# Designing a minibinder against a YdhG-like protein

The target was a YdhG-like domain-containing protein from Burkholderiales, possibly one domain of a longer chain.

Target sequence: MVTLDEAIKWGHLVYLSNGPVLLIRAEESRVLFGFWRGQRLREMDPLLKPGGKYEMATKEFREGDEVNAVLSRRLAKEAVRLNKTLGDPTKL

The binding site spanned several strands, the loops beside them and a helical stretch. An 86-residue minibinder faced it mainly with its helix and its fifth strand.

Starting binder sequence: GSSIELEKIKVTLDGDDITVIVNYKDSDGKKKILNVKVKEEGEKLKLVYDKKPEQEWKLDTLLKILIARALDSGKDIESKIKFKIV

This is the structural model for those sequences.
């Protein structure tokens, strides 16, 4: 059972579960989909690019790019699990 | 440029049917409601809008990510937000 908790932080849609999990940000020419522990998710999705604070990694979508819904679901599920087992990624 | 502001997104799972309702303010500040039907096509989602939204491809991308989370949970999702798409 995954409880949906969202917050708007700094122009981002941020999903929270035992701390921040993922973000979505709409920019002028791209949509960003990122994870606070995204560096650990790169085996599942090599398009996640490390960068930013903590263990963050982010991938971008541009007009015409396809969203893999199965992969997106699996990434979010694993990111939630990591927060549950390791704690808030911003406090370590 | 043209911007919209999302105020609420509701994803309803009703058997095999996935329905999304988006409450937003358009670029003129007018409140609008967008009804979206969702079809699963393999690992992808196809979204059918009742009218053409501003910022369509960005909204489409965002909604697909949110719907993927709803499908994982097996429960309806309602998000009351204030999220601007430019």
């Amino acid at each position: 059972m995954v409880t949906l908790d969202e917050a708007i932080k700094w122009g981002h849609l941020v999903y929270l579960s035992n701390g921040p999990v993922l973000l979505i940000r709409a920019e002028e020419s791209r949509v960003l989909f990122g994870f606070w522990r995204g560096q650990r998710l790169r085996e599942m999705d090599p398009l996640l690019k490390p960068g930013g604070k903590y263990e963050m990694a982010t991938k971008e979508f541009r007009e015409g790019d396809e969203v893999n819904a199965v992969l997106s679901r699996r990434l979010a599920k694993e990111a939630v699990r990591l927060n549950k087992t390791l704690g808030d990624p911003t406090k370590l | 440029g043209s911007s919209i502001e999302l105020e609420k997104i509701k994803v309803t799972l009703d058997g095999d049917d996935i329905t999304v309702i988006v409450n937003y303010k358009d670029s003129d500040g007018k409140k609008k409601i967008l009804n979206v039907k969702v079809k699963e096509e393999g690992e992808k989602l196809k979204l059918v809008y009742d009218k053409k939204p501003e910022q369509e491809w960005k909204l489409d991308t965002l909604l697909k990510i949110l719907i993927a989370r709803a499908l994982d949970s097996g429960k309806d999702i309602e998000s009351k937000i204030k999220f601007k798409i430019v």

All structures and outcomes below came from prediction, and no binding was measured. Each trial changed the best binder so far, called the parent sequence, and was compared with it.

## Trial 1: I65V+L66R+A68V

These changes lay in the binder's helix, where I65 touched target I24 and F33, L66 touched target L13, and A68 touched target A69. The variant was predicted to be a severely compromised binder and was dropped.

It could not be placed reliably on the target. Shortening I65 or bringing a charge beside target L13 may have spoiled a hydrophobic patch, but no change was tested alone.

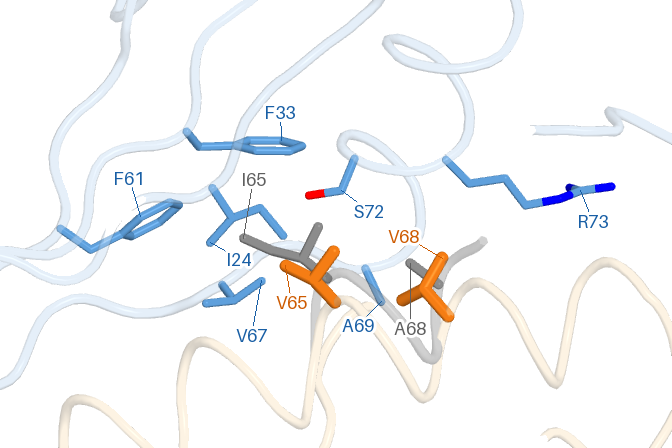
I65V and A68V near target I24, F33 and A69, with old side chains gray, new ones orange and target residues blue. Only one of the repeated predictions is pictured each time, with dashes for its possible hydrogen bonds; the discussion ignores those that don't recur across predictions.

## Trial 2: K82E

Binder K82, in the fifth strand, only grazed target I8. For binding to the target, K82E was predicted to be neutral, and it was not kept.

Glutamate made the same marginal contact, so the position was probably too peripheral for its charge to matter.

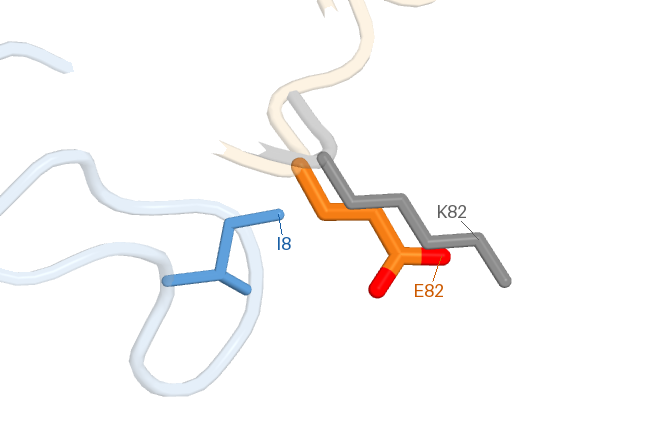
K82E beside target I8.

## Trial 3: W57Y

In the binder's helix, W57 lay against target S29, R30, V31, F61, R62 and E63. Following W57Y, the binder was expected to bind far more weakly, and the parent sequence stayed.

No dependable binding mode emerged. Tyrosine is also aromatic, but its smaller ring probably could not cover the surface that the indole had spanned.

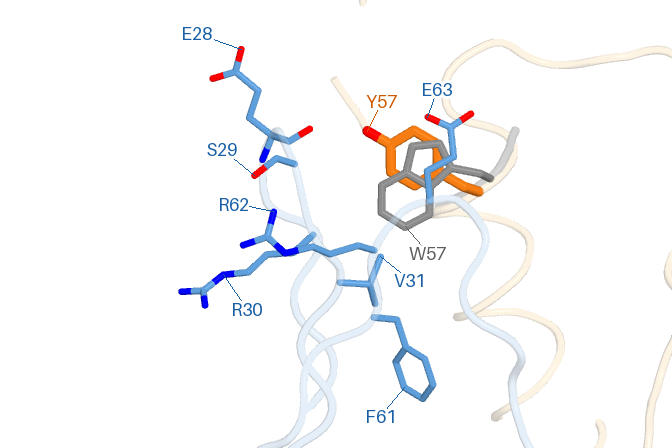
W57Y, laid onto the earlier design's pose, among target S29, R30, V31, F61, R62 and E63.

## Trial 4: R69M

Binder R69, in the helix, formed a salt bridge with target E6 and rested on target Y15. Variant R69M behaved as an improved binder in the prediction and became the parent sequence.

Methionine gave up the salt bridge, kept target Y15 and reached target L22 and A76. A flexible nonpolar chain probably suited these neighbours better than arginine, whose charge is costly to bury.

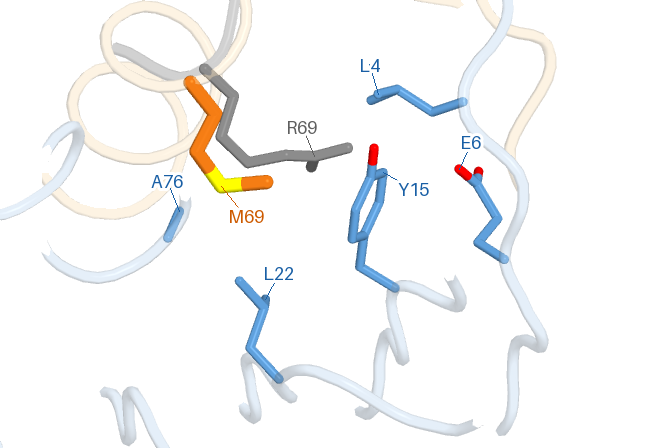
R69M with target E6, Y15, L22 and A76.

## Trial 5: V86P

V86, the binder's C-terminal loop residue, touched target E27. V86P was computed to be beneficial for binding and was carried forward alongside R69M.

Proline contacted both A26 and E27 of the target. Its ring restricts the backbone and may have steadied the chain end against them.

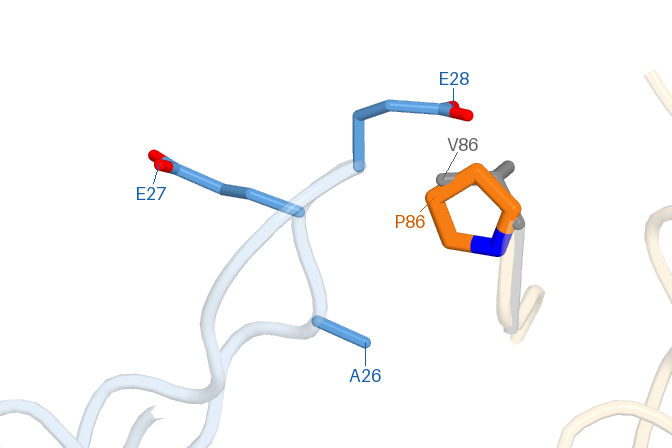
V86P next to target A26 and E27.

## Trial 6: K44R

Binder K44, in the fourth strand, lay against target E66. With K44R, predicted binding was about as strong as before, so lysine remained.

Arginine kept the contact and formed a salt bridge with target E66. Water competes for exposed charges, which may explain why the pairing brought no gain.

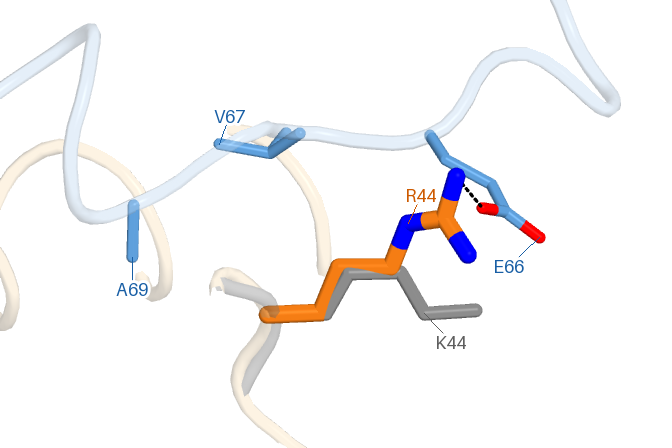
K44R near target E66.

## Trial 7: K44G

This change removed the binder side chain that touched target E66. Variant K44G was modelled as equivalent to the parent sequence and was not adopted.

Glycine only brushed target V67 and A69, and binder S79 lost contact with target L4. Since arginine and glycine fared alike, the side chain at position 44 apparently contributed little.

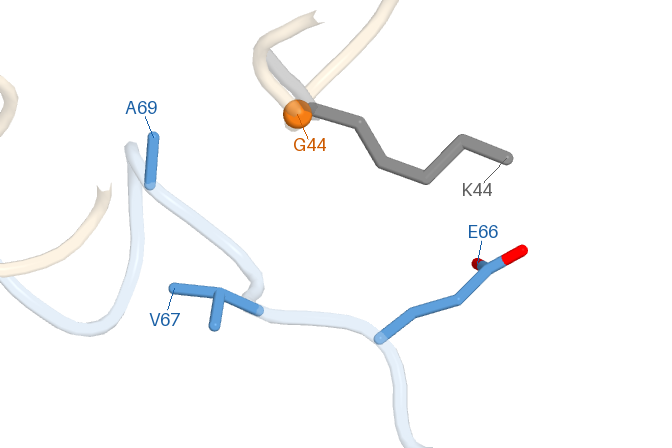
K44G with target E66, V67 and A69.

## Trial 8: K75R

K75 sat in a binder loop without lasting contact with the target. The computed effect of K75R on binding was neutral, and it was set aside.

Arginine just reached target M1. Trading one positive residue for another at the rim probably altered little.

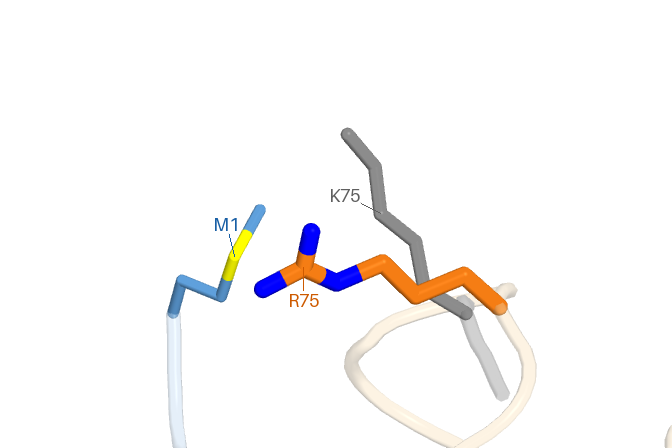
K75R near target M1.

## Trial 9: S79T

Binder S79, in the fifth strand, touched target L4. Following S79T, the binder was predicted to bind about as strongly as before, and serine stayed.

Threonine made no persistent contact, which suggested that the contact with target L4 was dispensable.

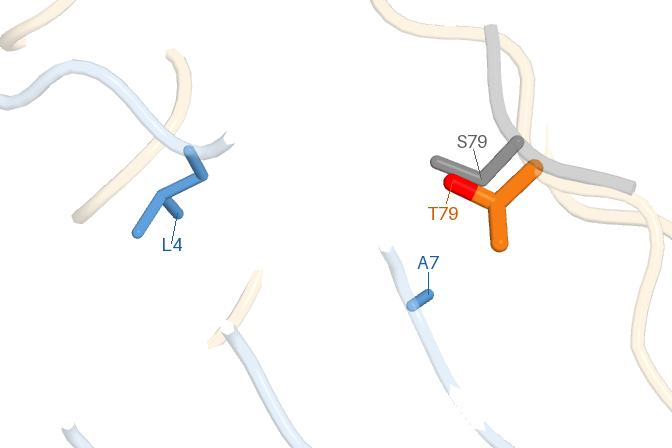
S79T with target L4 and A7.

## Trial 10: E43Q+D72W+F83W

Binder loop residue E43 hydrogen-bonded to target N68, touched target V70 and made a backbone hydrogen bond with target A69. In the binder's helix, D72 met target R73 and K77, while F83 in the fifth strand covered target G11 to L13 and I24 to A26. The variant was predicted to be a compromised binder and was discarded.

Q43 preserved the hydrogen bonds, and W72 added target V80. W83 hydrogen-bonded to the backbone of target G11 but lost target A26, and binder S79 left target L4. Losing an acid beside basic target residues, or crowding by tryptophan, may have outweighed the new contacts, though the effects could not be separated.

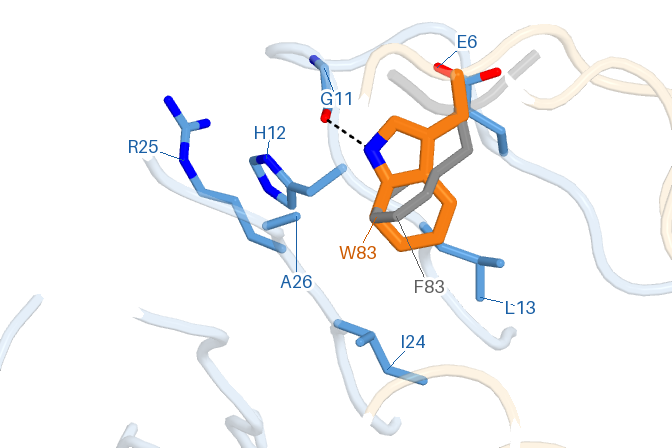
F83W among target G11, H12, L13, I24, R25 and A26.

## Trial 11: A68S

A68, in the binder's helix, rested against target A69. For binding, A68S was predicted to be neutral, and it was not retained.

Serine kept that contact and gained a backbone hydrogen bond to target R73, while binder I65 reached target V67. A small polar residue seemed to fit, but additional contacts did not guarantee a gain.

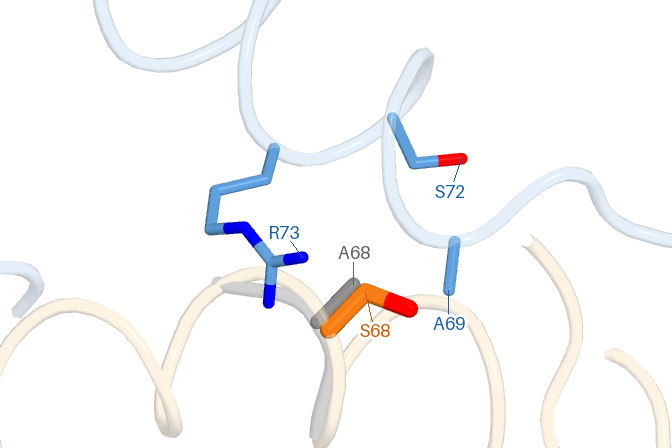
A68S with target A69, S72 and R73.

## Trial 12: K58P+L71Q+K75R

In the binder's helix, K58 hydrogen-bonded to the backbone of target E27 and E28 and lay against target E28 and V31, while L71 skimmed target R73. Binder loop residue K75 had no regular partner. After these changes, computed binding was far weaker, and the parent sequence stood.

P58 lost the hydrogen bonds and scarcely reached target V31, and binder I85 left target A26. Q71 gained a hydrogen bond to target R73, while R75 made no stable contact. Proline was the likeliest cause, since it can distort a helix and K75R alone had appeared neutral, but L71Q could not be excluded.

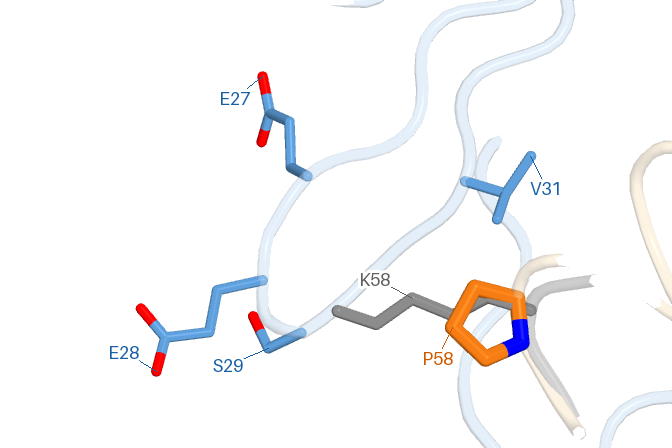
K58P beside target E27, E28 and V31.

## Trial 13: E43K+I85V+P86L

Binder loop residue E43 engaged target N68, A69 and V70. At the binder's C-terminus, I85 touched target A26, and P86 touched target A26 and E27. The variant behaved as a badly compromised binder in the prediction and was rejected.

K43 lost the hydrogen bond to target N68 but kept the backbone bond to target A69. V85 still met target A26, whereas L86 only grazed target A26 to E28. The charge reversal and a looser chain end may both have contributed.

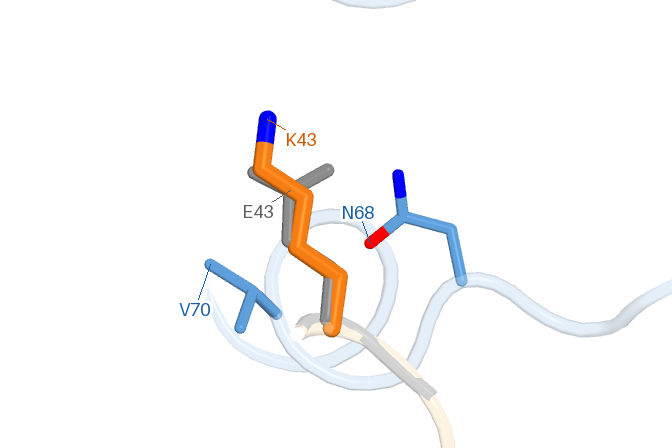
E43K near target N68 and V70.

## Trial 14: L59I

Binder L59 lay in the helix without a consistent target contact. L59I was expected to be neutral for binding, and leucine was kept.

Isoleucine found no partner either, as would be expected for a similar side chain outside the interface.

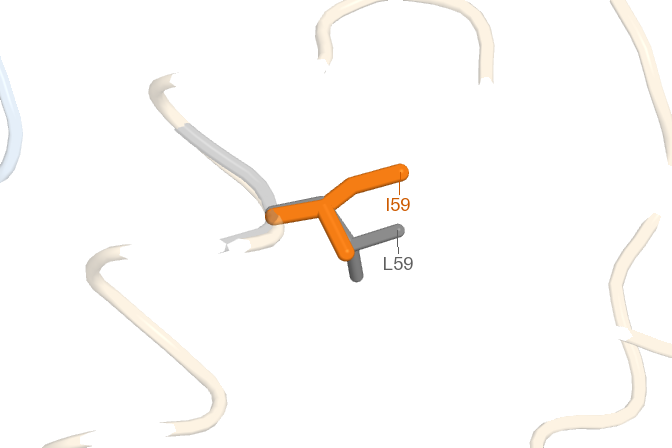
L59I, with no target residue close enough to be drawn.

## Trial 15: D72E+I77K+F83Y

D72 in the binder's helix touched target R73 and K77. In the binder's fifth strand, I77 touched target L4, and F83 lay across target G11 to L13 and I24 to A26. Following these changes, the binder was predicted to bind more strongly, and the variant became the parent sequence.

The longer E72 formed a salt bridge with target R73 and added target V2, while binder K77 paired with target E6. Y83 contacted target I8 and G11 to L13 and hydrogen-bonded to the backbone of target G11 and A26. Elsewhere, binder L62 gained target L13, and binder S79 traded target L4 for a hydrogen bond to target E6. Better polar complementarity was a plausible explanation, but no single change could be credited.

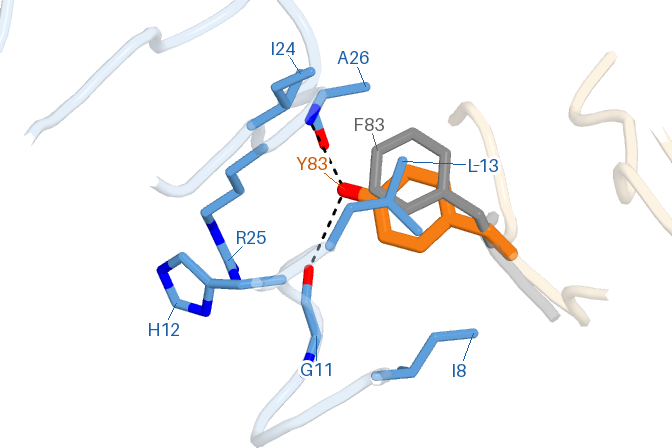
F83Y with target I8, G11, H12, L13 and A26.

## Trial 16: E40M

Binder E40, in the third strand, had no sustained contact with the target. Variant E40M was computed to be equivalent to the parent sequence and was not carried forward.

Methionine reached target A69, while binder Y83 lost its close fit against target G11. These small shifts may have cancelled or simply mattered little.

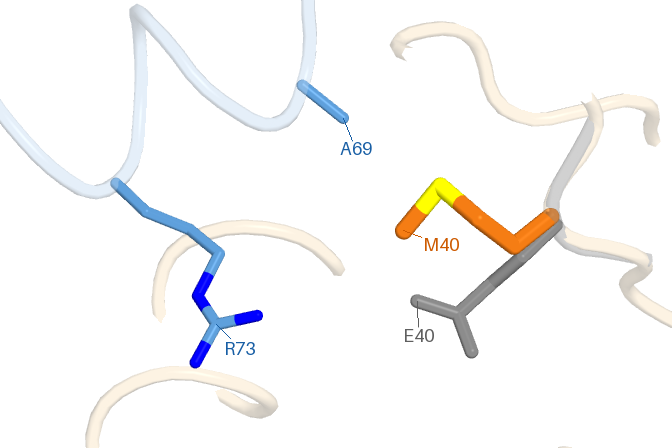
E40M near target A69 and R73.

## Trial 17: I81L

I81, in the binder's fifth strand, contacted target E6 and L13. The predicted effect of I81L on binding was neutral, so isoleucine stayed.

Leucine kept target E6 and exchanged target L13 for A7 and I8. This surface apparently accepted either branched shape.

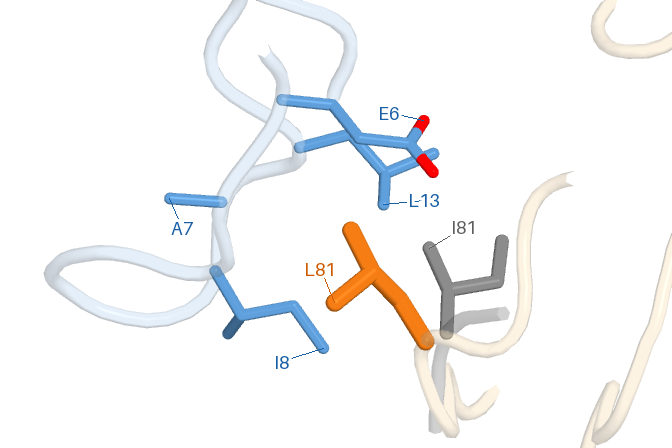
I81L with target E6, A7, I8 and L13.

## Trial 18: K32E+K44G+I81L

Binder K32, in the third strand, made no lasting target contact. Binder K44 now formed a salt bridge with target E66, and binder I81 touched target E6 and L13. After these changes, modelled binding was about as strong as before, and none was kept.

E32 remained unengaged, G44 brushed target V67 and A69, and L81 met target I8. Binder K77 gained a hydrogen bond to the backbone of target L4. Binder L62 and Y83 both drew away from target L13, and Y83 also from target G11. The result agreed with the separate trials of K44G and I81L.

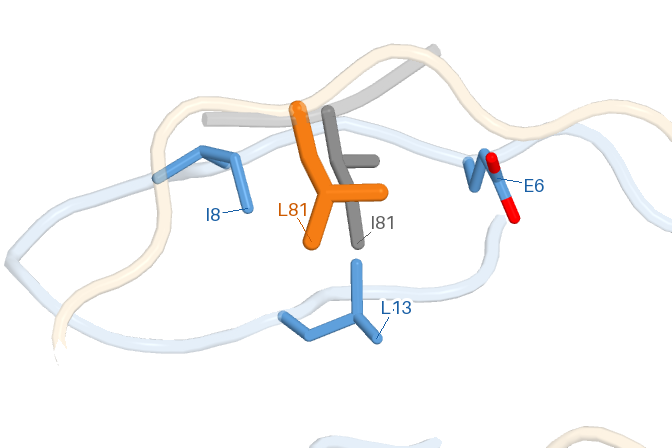
I81L beside target E6, I8 and L13.

## The best design

The best design came from trial 15 and carried R69M+D72E+I77K+F83Y+V86P. It was predicted to bind far better than the starting binder, with a confidently modelled interface.

Final binder sequence: GSSIELEKIKVTLDGDDITVIVNYKDSDGKKKILNVKVKEEGEKLKLVYDKKPEQEWKLDTLLKILIAMALESGKDKESKIKYKIP

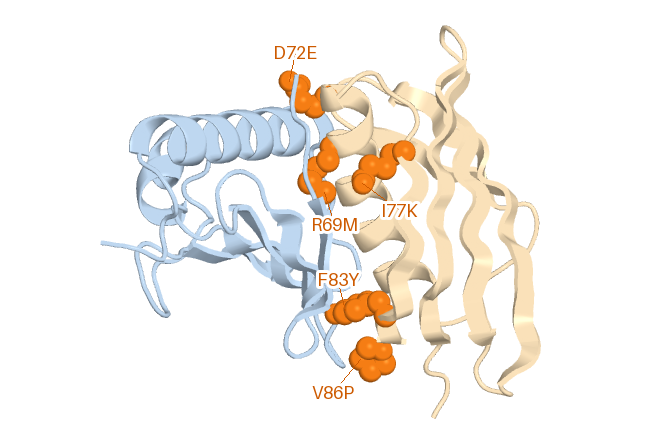
The final complex, with the target pale blue, the binder pale orange and side chains that differ from the start as orange spheres.

## What the predictions favored

The predictions favored a largely nonpolar helix face on the binder. W57 covered the surface around target V31 and F61, and even tyrosine was a poor substitute. Binder L62, I65 and L66 met target L13, I24, F33 and Y15, and methionine outperformed arginine at binder position 69, beside target Y15, L22 and A76.

Around this core, the favored design had proline at position 86 against target A26 and E27. As a set, the predictions also preferred binder E72 opposite target R73, binder K77 opposite target E6, and binder Y83 bonding to the target backbone. Binder positions 32, 40, 44, 59, 75, 79, 81 and 82 tolerated the replacements tried, as did position 68 with serine.

Besides shrinking W57, the predictions argued against I65V+L66R+A68V, K58P+L71Q+K75R, E43K+I85V+P86L and E43Q+D72W+F83W. Because these were tested as groups, the lesson was tentative: keep charge out of the hydrophobic patch and proline out of the helix, avoid tryptophan at binder positions 72 and 83, and preserve the hydrogen bonds of binder E43 and K58.